# Minibinder variants against a bacterial YdhG-like domain-containing protein

The target was a bacterial YdhG-like domain-containing protein.

Target sequence: MEKEKTVEAYLTKNENWRNELEKLRAILLRTELTEAIKWGIPTYMAHGKKILAMGAFKHHVALWFHNGVFLKDEKNVLINANEEKTRGLRQWRFASADEIDADLVYRYVLEAIQNQKEGKEIKPESKKISMPVELKEALDTDKELKSEFFALSPGKQKEYAEFIGSAKQESTRNTRLEKCKPIILTSKGLHEKYRK

Starting binder sequence: MTNREELVEVARELLEEVDKVEVTPDSPEEIAWIIMQISFDLEEFLESGILSLYALKTEEDVKMAEQPMTEKQKKLLREVIKLKAKE

Here is the predicted structure of the unmutated complex.
């Protein structure tokens, strides 16, 4: 196929963002990722899997992490563009080259690659999970908790959500949440606590 | 041929075709999100065996995904949705 598009062609088409795109590309090419065009945009893969994509829009450039939900995101830079329609996909936006912290981007990308190697994935949904507000807020503010919670199977996620959310009083829901945090951080289901 | 075997066959063809769907700087960013999410969901389905199509909750969502698609791609998407609904 001689008509495959190239990342260089993409950069030329997006000249107004070329500086930012080139800075990001240089970081990505320091890793084991291979580079291709998918969906008409630069896409980066490892071990036969898409890890992230890079693209330009009207007001920013962005990195899209396929399983960004598993990134700890200690700097709180990732957004979920539509919580109702995406599960693991997260976006990091940059409005200028000065906003691109090369070391931080590099570390996020290495974490994304490692998460894929470890088999972290959103498990197929076999049941609905009703997320209590307290748990949702904790996941939004505690990045390690978020990463470990979403790495749990859907059944384990449901166990926590039901345990916390079944309490009628907010104080009880928060108490249950605090009890769950250390268990979640060891990548265990709620019922693992009661074995033995 | 079982419904499951047919779904796998059509999903594999759809994945190949979805990766060819172009999203451009002129496209709404939400369309890019939906196309990428469909691609990721198909990829995970072929590996794990369960298909979510999480971005496609309503007919409006499907029509939004179809905006950058060819007629072949639209047909494959609709067929996967139909087959998934039978499970």
């Amino acid at each position: 196929m001689e008509k495959e598009k190239t990342v260089e062609a993409y950069l030329t088409k997006n000249e107004n963002w070329r500086n930012e795109l080139e800075k990001l590309r240089a970081i990505l090419l320091r890793t084991e990722l291979t580079e291709a065009i998918k969906w008409g945009i630069p896409t980066y893969m490892a071990h036969g899997k898409k890890i992230l994509a890079m693209g330009a829009f009207k007001h920013h450039v962005a990195l899209w992490f396929h399983n960004g939900v598993f990134l700890k995101d200690e700097k709180n830079v990732l957004i979920n563009a539509n919580e109702e329609k995406t599960r693991g996909l997260r976006q990091w936006r940059f409005a200028s080259a000065d906003e691109i912290d090369a070391d931080l981007v590099y570390r996020y990308v290495l974490e994304a690659i490692q998460n894929q190697k470890e088999g972290k994935e959103i498990k197929p949904e076999s049941k609905k999970i009703s997320m209590p507000v307290e748990l949702k807020e904790a996941l939004d503010t505690d990045k390690e908790l978020k990463s470990e919670f979403f790495a749990l199977s859907p059944g384990k996620q449901k166990e926590y959500a039901e345990f916390i959310g079944s309490a009628k009083q907010e104080s009880t829901r928060n108490t249950r949440l605090e009890k769950c945090k250390p268990i979640i951080l060891t990548s265990k289901g709620l019922h693992e606590k009661y074995r033995k | 041929m079982t419904n499951r075997e047919e779904l796998v066959e059509v999903a594999r063809e759809l994945l190949e075709e979805v990766d060819k769907v172009e999203v451009t700087p002129d496209s709404p960013e939400e369309i890019a999100w939906i196309i990428m999410q469909i691609s990721f969901d198909l990829e995970e389905f072929l590996e794990s065996g369960i298909l979510s199509l999480y971005a496609l909750k309503t007919e409006e969502d499907v029509k939004m995904a179809e905006q950058p698609m060819t007629e072949k791609q639209k047909k494959l998407l609709r067929e996967v949705i139909k087959l998934k609904a039978k499970e």

Every structure and effect on binding reported here came from computation, not experiment.

## 1. E22D

E22D shortened the binder's loop residue Glu22, which packed against target Lys5 and formed a salt bridge with it. The variant was expected to bind far more weakly than the starting design, which remained the incumbent. It could not be placed reliably on the target, so the cause was unclear.

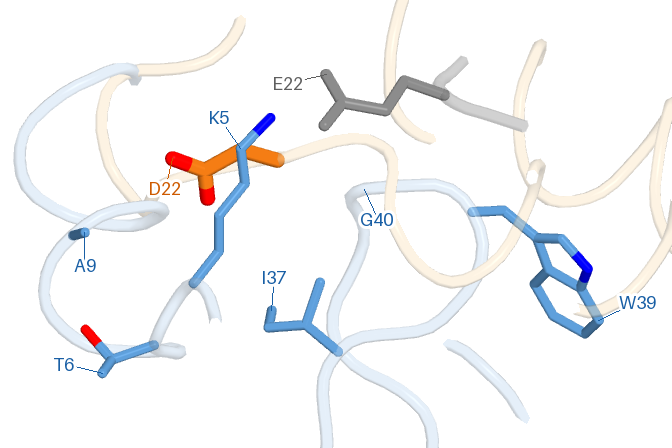
E22D overlaid on the incumbent's pose near target Lys5, with the old side chain gray, the new one orange and target residues blue. Throughout, dashed lines are the polar contacts of just the one model drawn; the text goes by what most predictions agree on, which may be fewer bonds.

## 2. Q37F

Q37F replaced Gln37 in binder helix 2, which grazed target Lys85, Thr86, Arg87 and Leu89. The mutation was a large predicted loss for binding. No dependable pose emerged; a rigid ring without hydrogen-bonding groups may have suited this largely polar target loop poorly.

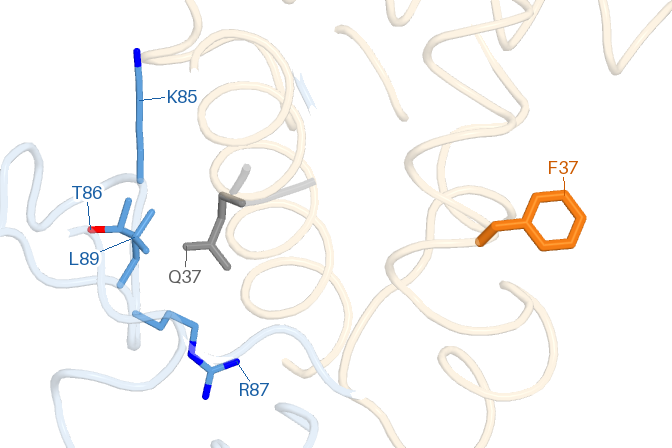
Q37F overlaid on the incumbent's pose beside target Lys85, Thr86, Arg87 and Leu89.

## 3. E29I+S39T+Y54L

In binder helix 2, Glu29 touched target Phe57, hydrogen-bonded to His60 and Gln91 and paired with Arg93, while binder Ser39 met target Trp39 and Lys50. The binder's loop residue Tyr54 lay against target Lys85, Thr86 and Arg87. Built from the incumbent, E29I+S39T+Y54L was predicted to be much the weaker binder. Its placement was uncertain. Losing Glu29's polar network was a plausible cause, but no mutation was tested alone.

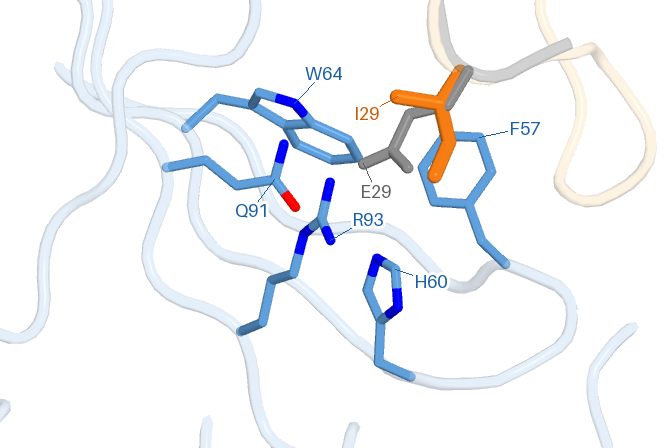
E29I overlaid on the incumbent's pose among target Phe57, His60, Gln91 and Arg93.

## 4. K57S

K57S removed the charge of the binder's loop residue Lys57, which only brushed target Glu84. Relative to the incumbent, predicted binding persisted essentially unchanged, and the mutation was not kept. Ser57 had no stable target contact, suggesting that the lysine had contributed little.

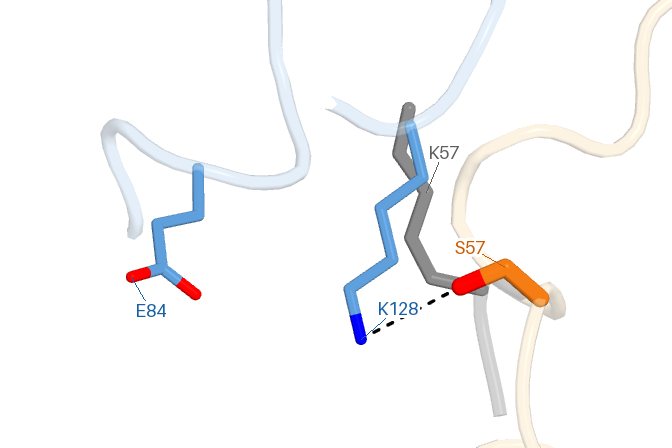
K57S with target Glu84 and Lys128.

## 5. Q37V

Q37V put valine in binder helix 2, where Gln37 lightly touched the target loop around Thr86 and Arg87. One would have expected this variant to bind far more weakly than the incumbent. No reliable complex was obtained. Since small and large hydrophobic replacements both fared badly, glutamine's polarity probably mattered more than its size.

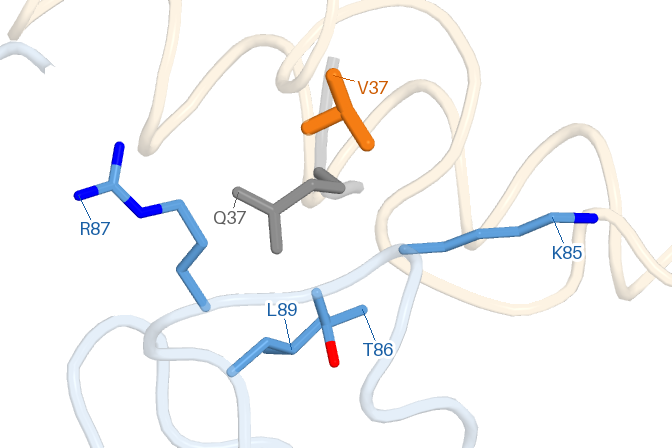
Q37V overlaid on the incumbent's pose near target Thr86 and Arg87.

## 6. D19E

D19E lengthened Asp19 in binder helix 1, which rested on target Lys38, hydrogen-bonded to Trp39 and formed a salt bridge with Lys50. The mutation was a predicted gain for binding, and the variant became the incumbent.

Glu19 kept the backbone hydrogen bond with target Trp39, and it packed against and formed salt bridges with both Lys38 and Lys50. The extra methylene probably let the carboxylate reach both lysines, outweighing a lost hydrogen bond from binder Ser39 to target Lys50.

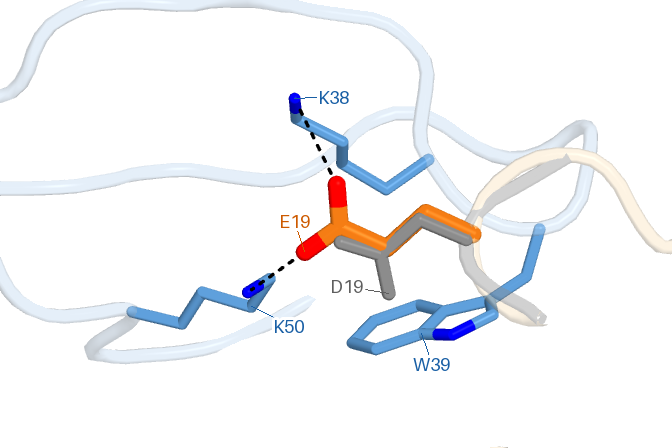
D19E with target Lys38, Trp39 and Lys50, the old binder overlaid on the new pose.

## 7. V21W

V21W enlarged the binder's loop residue Val21, which skimmed target Trp39 and Gly40. Built from the incumbent, the variant was modelled as by far the weaker binder. Its pose was unresolved; the bulky indole may have crowded the stretch where binder and target backbones paired.

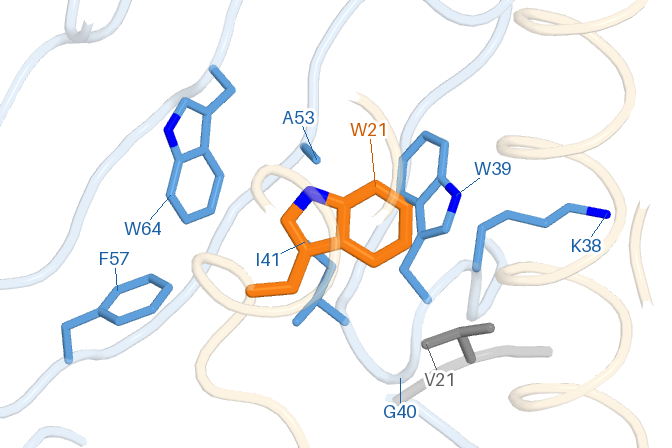
V21W overlaid on the incumbent's pose near target Trp39, Gly40 and Ile41.

## 8. V21N+M36I+D61Q

This variant changed the binder's loop residue Val21, near target Trp39 and Gly40; helix 2 Met36, against target Trp39 and Trp64; and helix 3 Asp61, paired with target Lys85. Relative to the incumbent, computed binding deteriorated sharply. No trustworthy pose resulted. Branched isoleucine may have fitted the tryptophans less well than flexible methionine, though the other mutations could equally have been responsible.

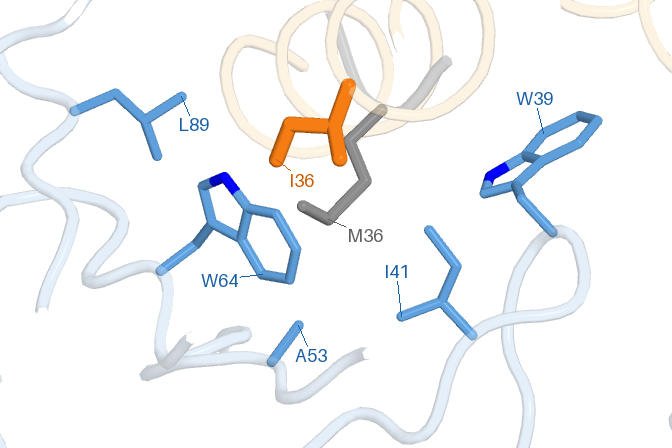
M36I with target Trp39, Trp64 and Leu89.

## 9. E22R

E22R reversed the charge of the binder's loop residue Glu22, the salt-bridge partner of target Lys5. The variant was expected to bind about as tightly as the incumbent, which stayed. Arg22 lost the bridge and sat near the like charge of target Lys13, while binder Phe40 gained packing against target Leu89. The bridge thus seemed dispensable, leaving the E22D result unexplained.

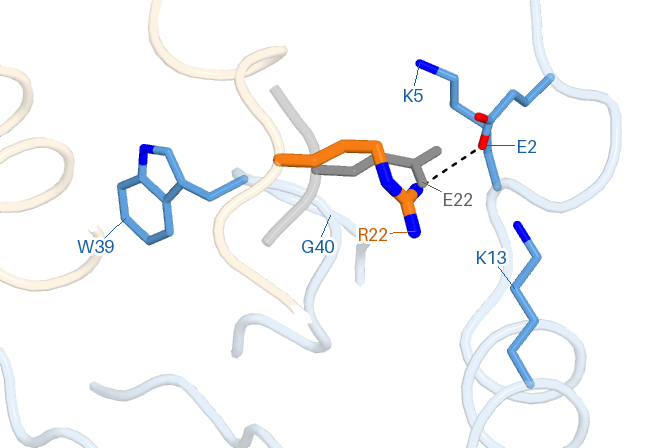
E22R with target Glu2, Lys5 and Lys13.

## 10. T24F+M36W+D41W

Aromatics replaced the binder's loop residue Thr24, which grazed target Phe57, and its helix 2 residues Met36, against target Trp39 and Trp64, and Asp41, paired with target Arg87. The combination was a large predicted loss for binding. It could not be positioned with confidence. Excess bulk or removal of the salt bridge might have contributed.

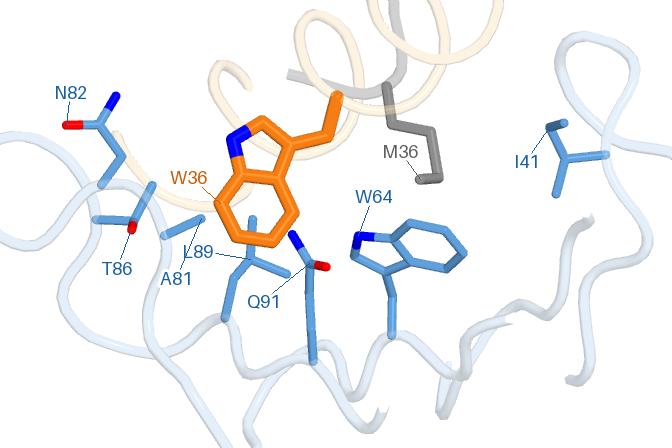
M36W with target Ile41, Trp64 and Leu89.

## 11. A55L

A55L extended the binder's loop residue Ala55, which scarcely reached target Lys85. Built from the incumbent, the variant was predicted to be neither stronger nor weaker, and was set aside. Leu55 packed against Lys85 and the pose shifted. Binder Tyr54 gained a hydrogen bond to the target backbone while binder Lys57 lost one, so the changes may have cancelled.

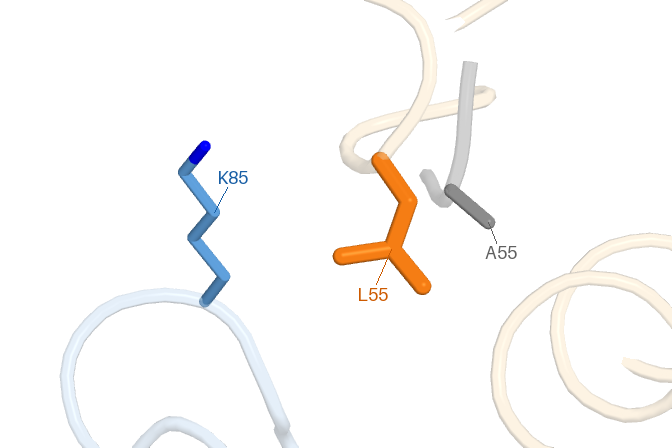
A55L beside target Lys85.

## 12. V23I+S27L+S52Q

These mutations all lay in binder loops. Val23 shared a backbone hydrogen bond with target Trp39 and packed against Trp39 and Ile41; binder Ser27 and Ser52 brushed target Phe57 and Arg87, respectively. Relative to the incumbent, predicted binding improved greatly, and all three mutations were carried forward.

Ile23 kept valine's contacts and also reached target Phe57, which Leu27 still only grazed. Gln52 hydrogen-bonded to target Arg87 and lay against Glu125. Binder Pro25 and Met36 gained packing with target Phe57 and Leu89, respectively, although binder Phe40 lost its contact with target Lys50. Fuller hydrophobic coverage and a longer polar reach probably helped, but the individual contributions were not separated.

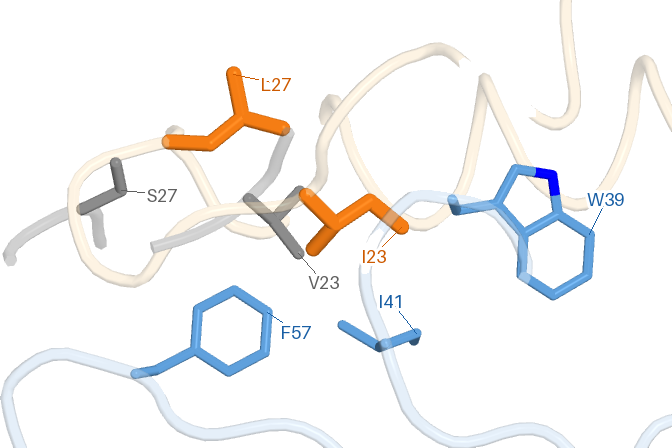
V23I+S27L with target Trp39, Ile41 and Phe57.

## 13. I35K+I50E+E87R

Binder Ile35, in helix 2, rested against target Trp39, and the binder's loop residue Ile50 against target Pro124; its terminal Glu87 had no stable partner. One would have expected I35K+I50E+E87R to bind far more weakly than the incumbent. Lys35 hardly reached Trp39, and neither Glu50 nor binder Arg87 held a target contact. Lost hydrophobic packing probably outweighed the salt bridges gained elsewhere.

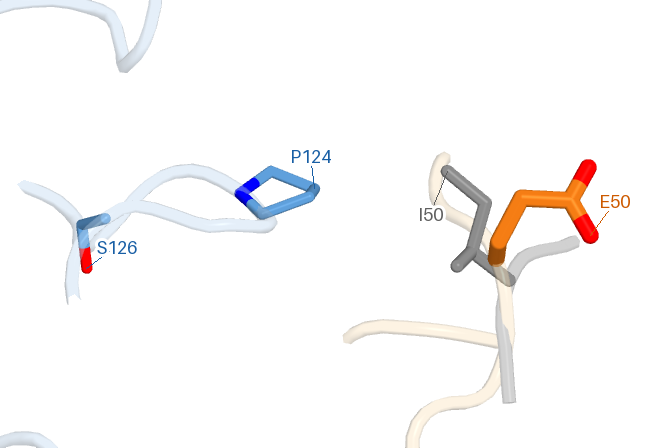
I50E with target Pro124 and Ser126.

## 14. K57S

K57S was repeated on the current incumbent, whose loop residue Lys57 still grazed target Glu84. The mutation was computed to be binding-neutral and was not adopted. Ser57 again made no lasting contact, consistent with a peripheral position.

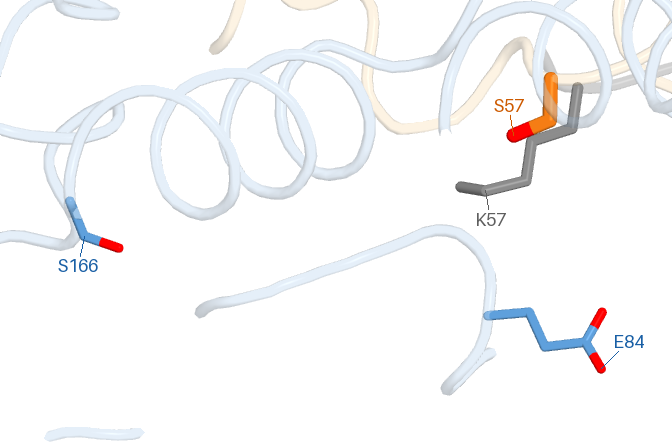
K57S with target Glu84 and Ser166.

## 15. W33L+E43Y+A55D

In binder helix 2, Trp33 nestled among target Trp64, Asn80, Ala81, Asn82, Thr86, Leu89, Arg90 and Gln91, and binder Glu43 paired with target Lys50. The binder's loop residue Ala55 touched target Lys85. Built from the incumbent, W33L+E43Y+A55D was predicted to be the weaker binder.

Leu33 retained only Leu89, Tyr43 traded the Lys50 salt bridge for a hydrogen bond and packing, and Asp55 still touched Lys85. Binder Asp41 and Gln52 also lost their bonds to target Arg87. An underfilled pocket at position 33 was a likely contributor, though not tested separately.

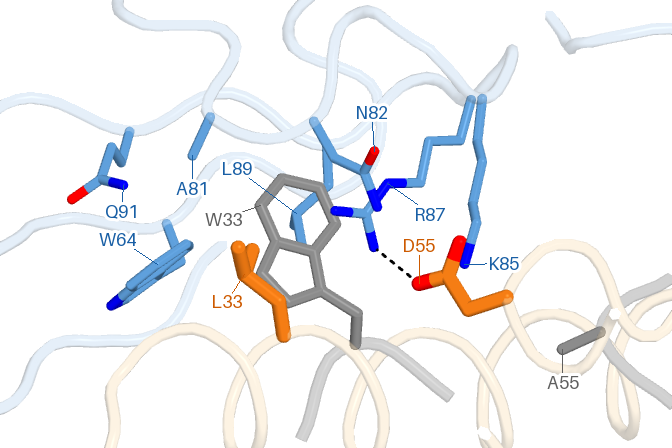
W33L+A55D with target Trp64, Lys85, Leu89 and Gln91.

## 16. K86E

K86E reversed the charge of Lys86 in binder helix 4, which had no persistent target contact. Relative to the incumbent, modelled binding stayed about the same, and the mutation was dropped. Glu86 likewise had no partner, probably explaining the result, although binder Gln52 gained a hydrogen bond to the backbone of target Glu125.

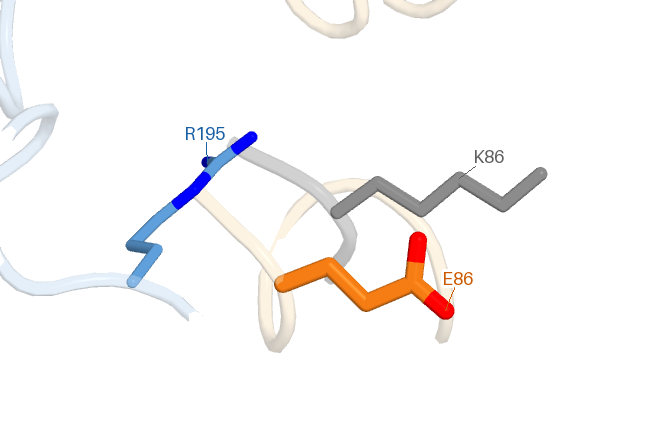
K86E with target Arg195.

## 17. I34L+Q52N+K57H

Binder Ile34, in helix 2, packed against target Lys85. In the binder's loop, Gln52 engaged target Arg87 and Glu125, and Lys57 brushed target Glu84. I34L+Q52N+K57H was expected to bind about as tightly as the incumbent, which was retained.

Leu34 and His57 made only glancing contacts. Asn52 exchanged its Arg87 hydrogen bond for one to the backbone of target Glu125 and touched Lys127, while binder Glu44 replaced Asp41 as the salt-bridge partner of target Arg87. These exchanges apparently balanced.

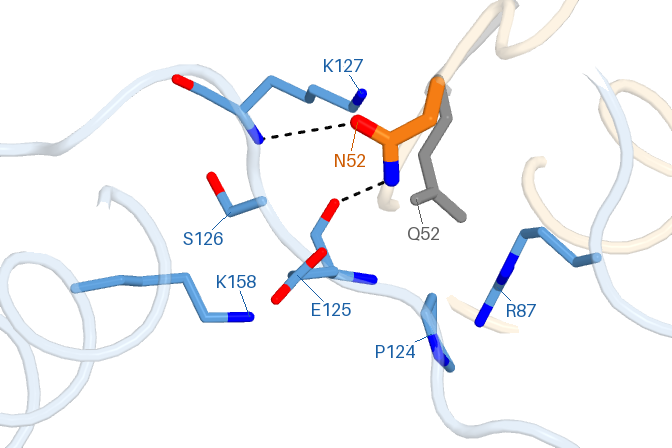
Q52N with target Arg87, Glu125 and Lys127.

## 18. E19L+A32S+K57E

Glu19 in binder helix 1 bridged target Lys38 and Lys50, Ala32 in helix 2 touched target Trp64, and the binder's loop residue Lys57 skimmed target Glu84. E19L+A32S+K57E was a large predicted loss for binding.

The pose shifted. Leu19 lay against target Trp39 without the salt bridges or backbone hydrogen bond, Ser32 moved to target Phe57, and Glu57 still grazed Glu84. Removing the acid between the lysines was a plausible cause, although its effect was not isolated.

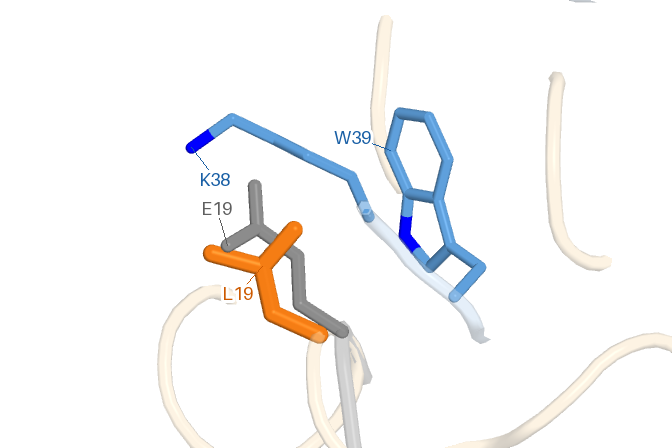
E19L with target Lys38 and Trp39, the old binder overlaid on the new pose.

## The final design and what the target wanted

The best design was D19E+V23I+S27L+S52Q, which had a confidently modelled interface and was predicted to bind far more tightly than the start.

Final binder sequence: MTNREELVEVARELLEEVEKVEITPDLPEEIAWIIMQISFDLEEFLESGILQLYALKTEEDVKMAEQPMTEKQKKLLREVIKLKAKE

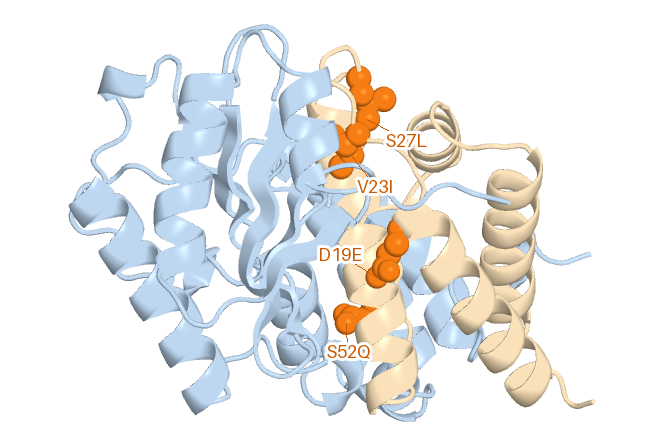
The whole final complex, with the target pale blue, the binder pale orange and side chains differing from the start as orange spheres.

The predictions favored a hydrophobic core over target Trp39, Phe57, Trp64 and Leu89, supplied by binder Ile23 and by Trp33, Ile35, Met36 and Phe40 on helix 2. Binder Ile50 added packing against target Pro124.

Around that core, they favored acids and polar side chains with sufficient reach. The clearest case was binder Glu19, preferred over aspartate between target Lys38 and Lys50. Binder Glu29, Asp41, Glu43, Glu47 and Asp61 paired with target Arg93, Arg87, Lys50, Lys49 and Lys85, respectively. Binder Gln37 hydrogen-bonded to the backbone of target Arg87 in the final model, and position 52 accommodated glutamine or, alongside other mutations, asparagine. Binder positions 55, 57 and 86 tolerated the single mutations tried.

The predictions argued against hydrophobic residues at binder position 37, tryptophan at 21 and aspartate at 22. Less directly, because the evidence came from combined mutations, they also disfavored removing the acids at 19 and 29, shrinking Trp33, reshaping Met36 and placing charges at 35 and 50.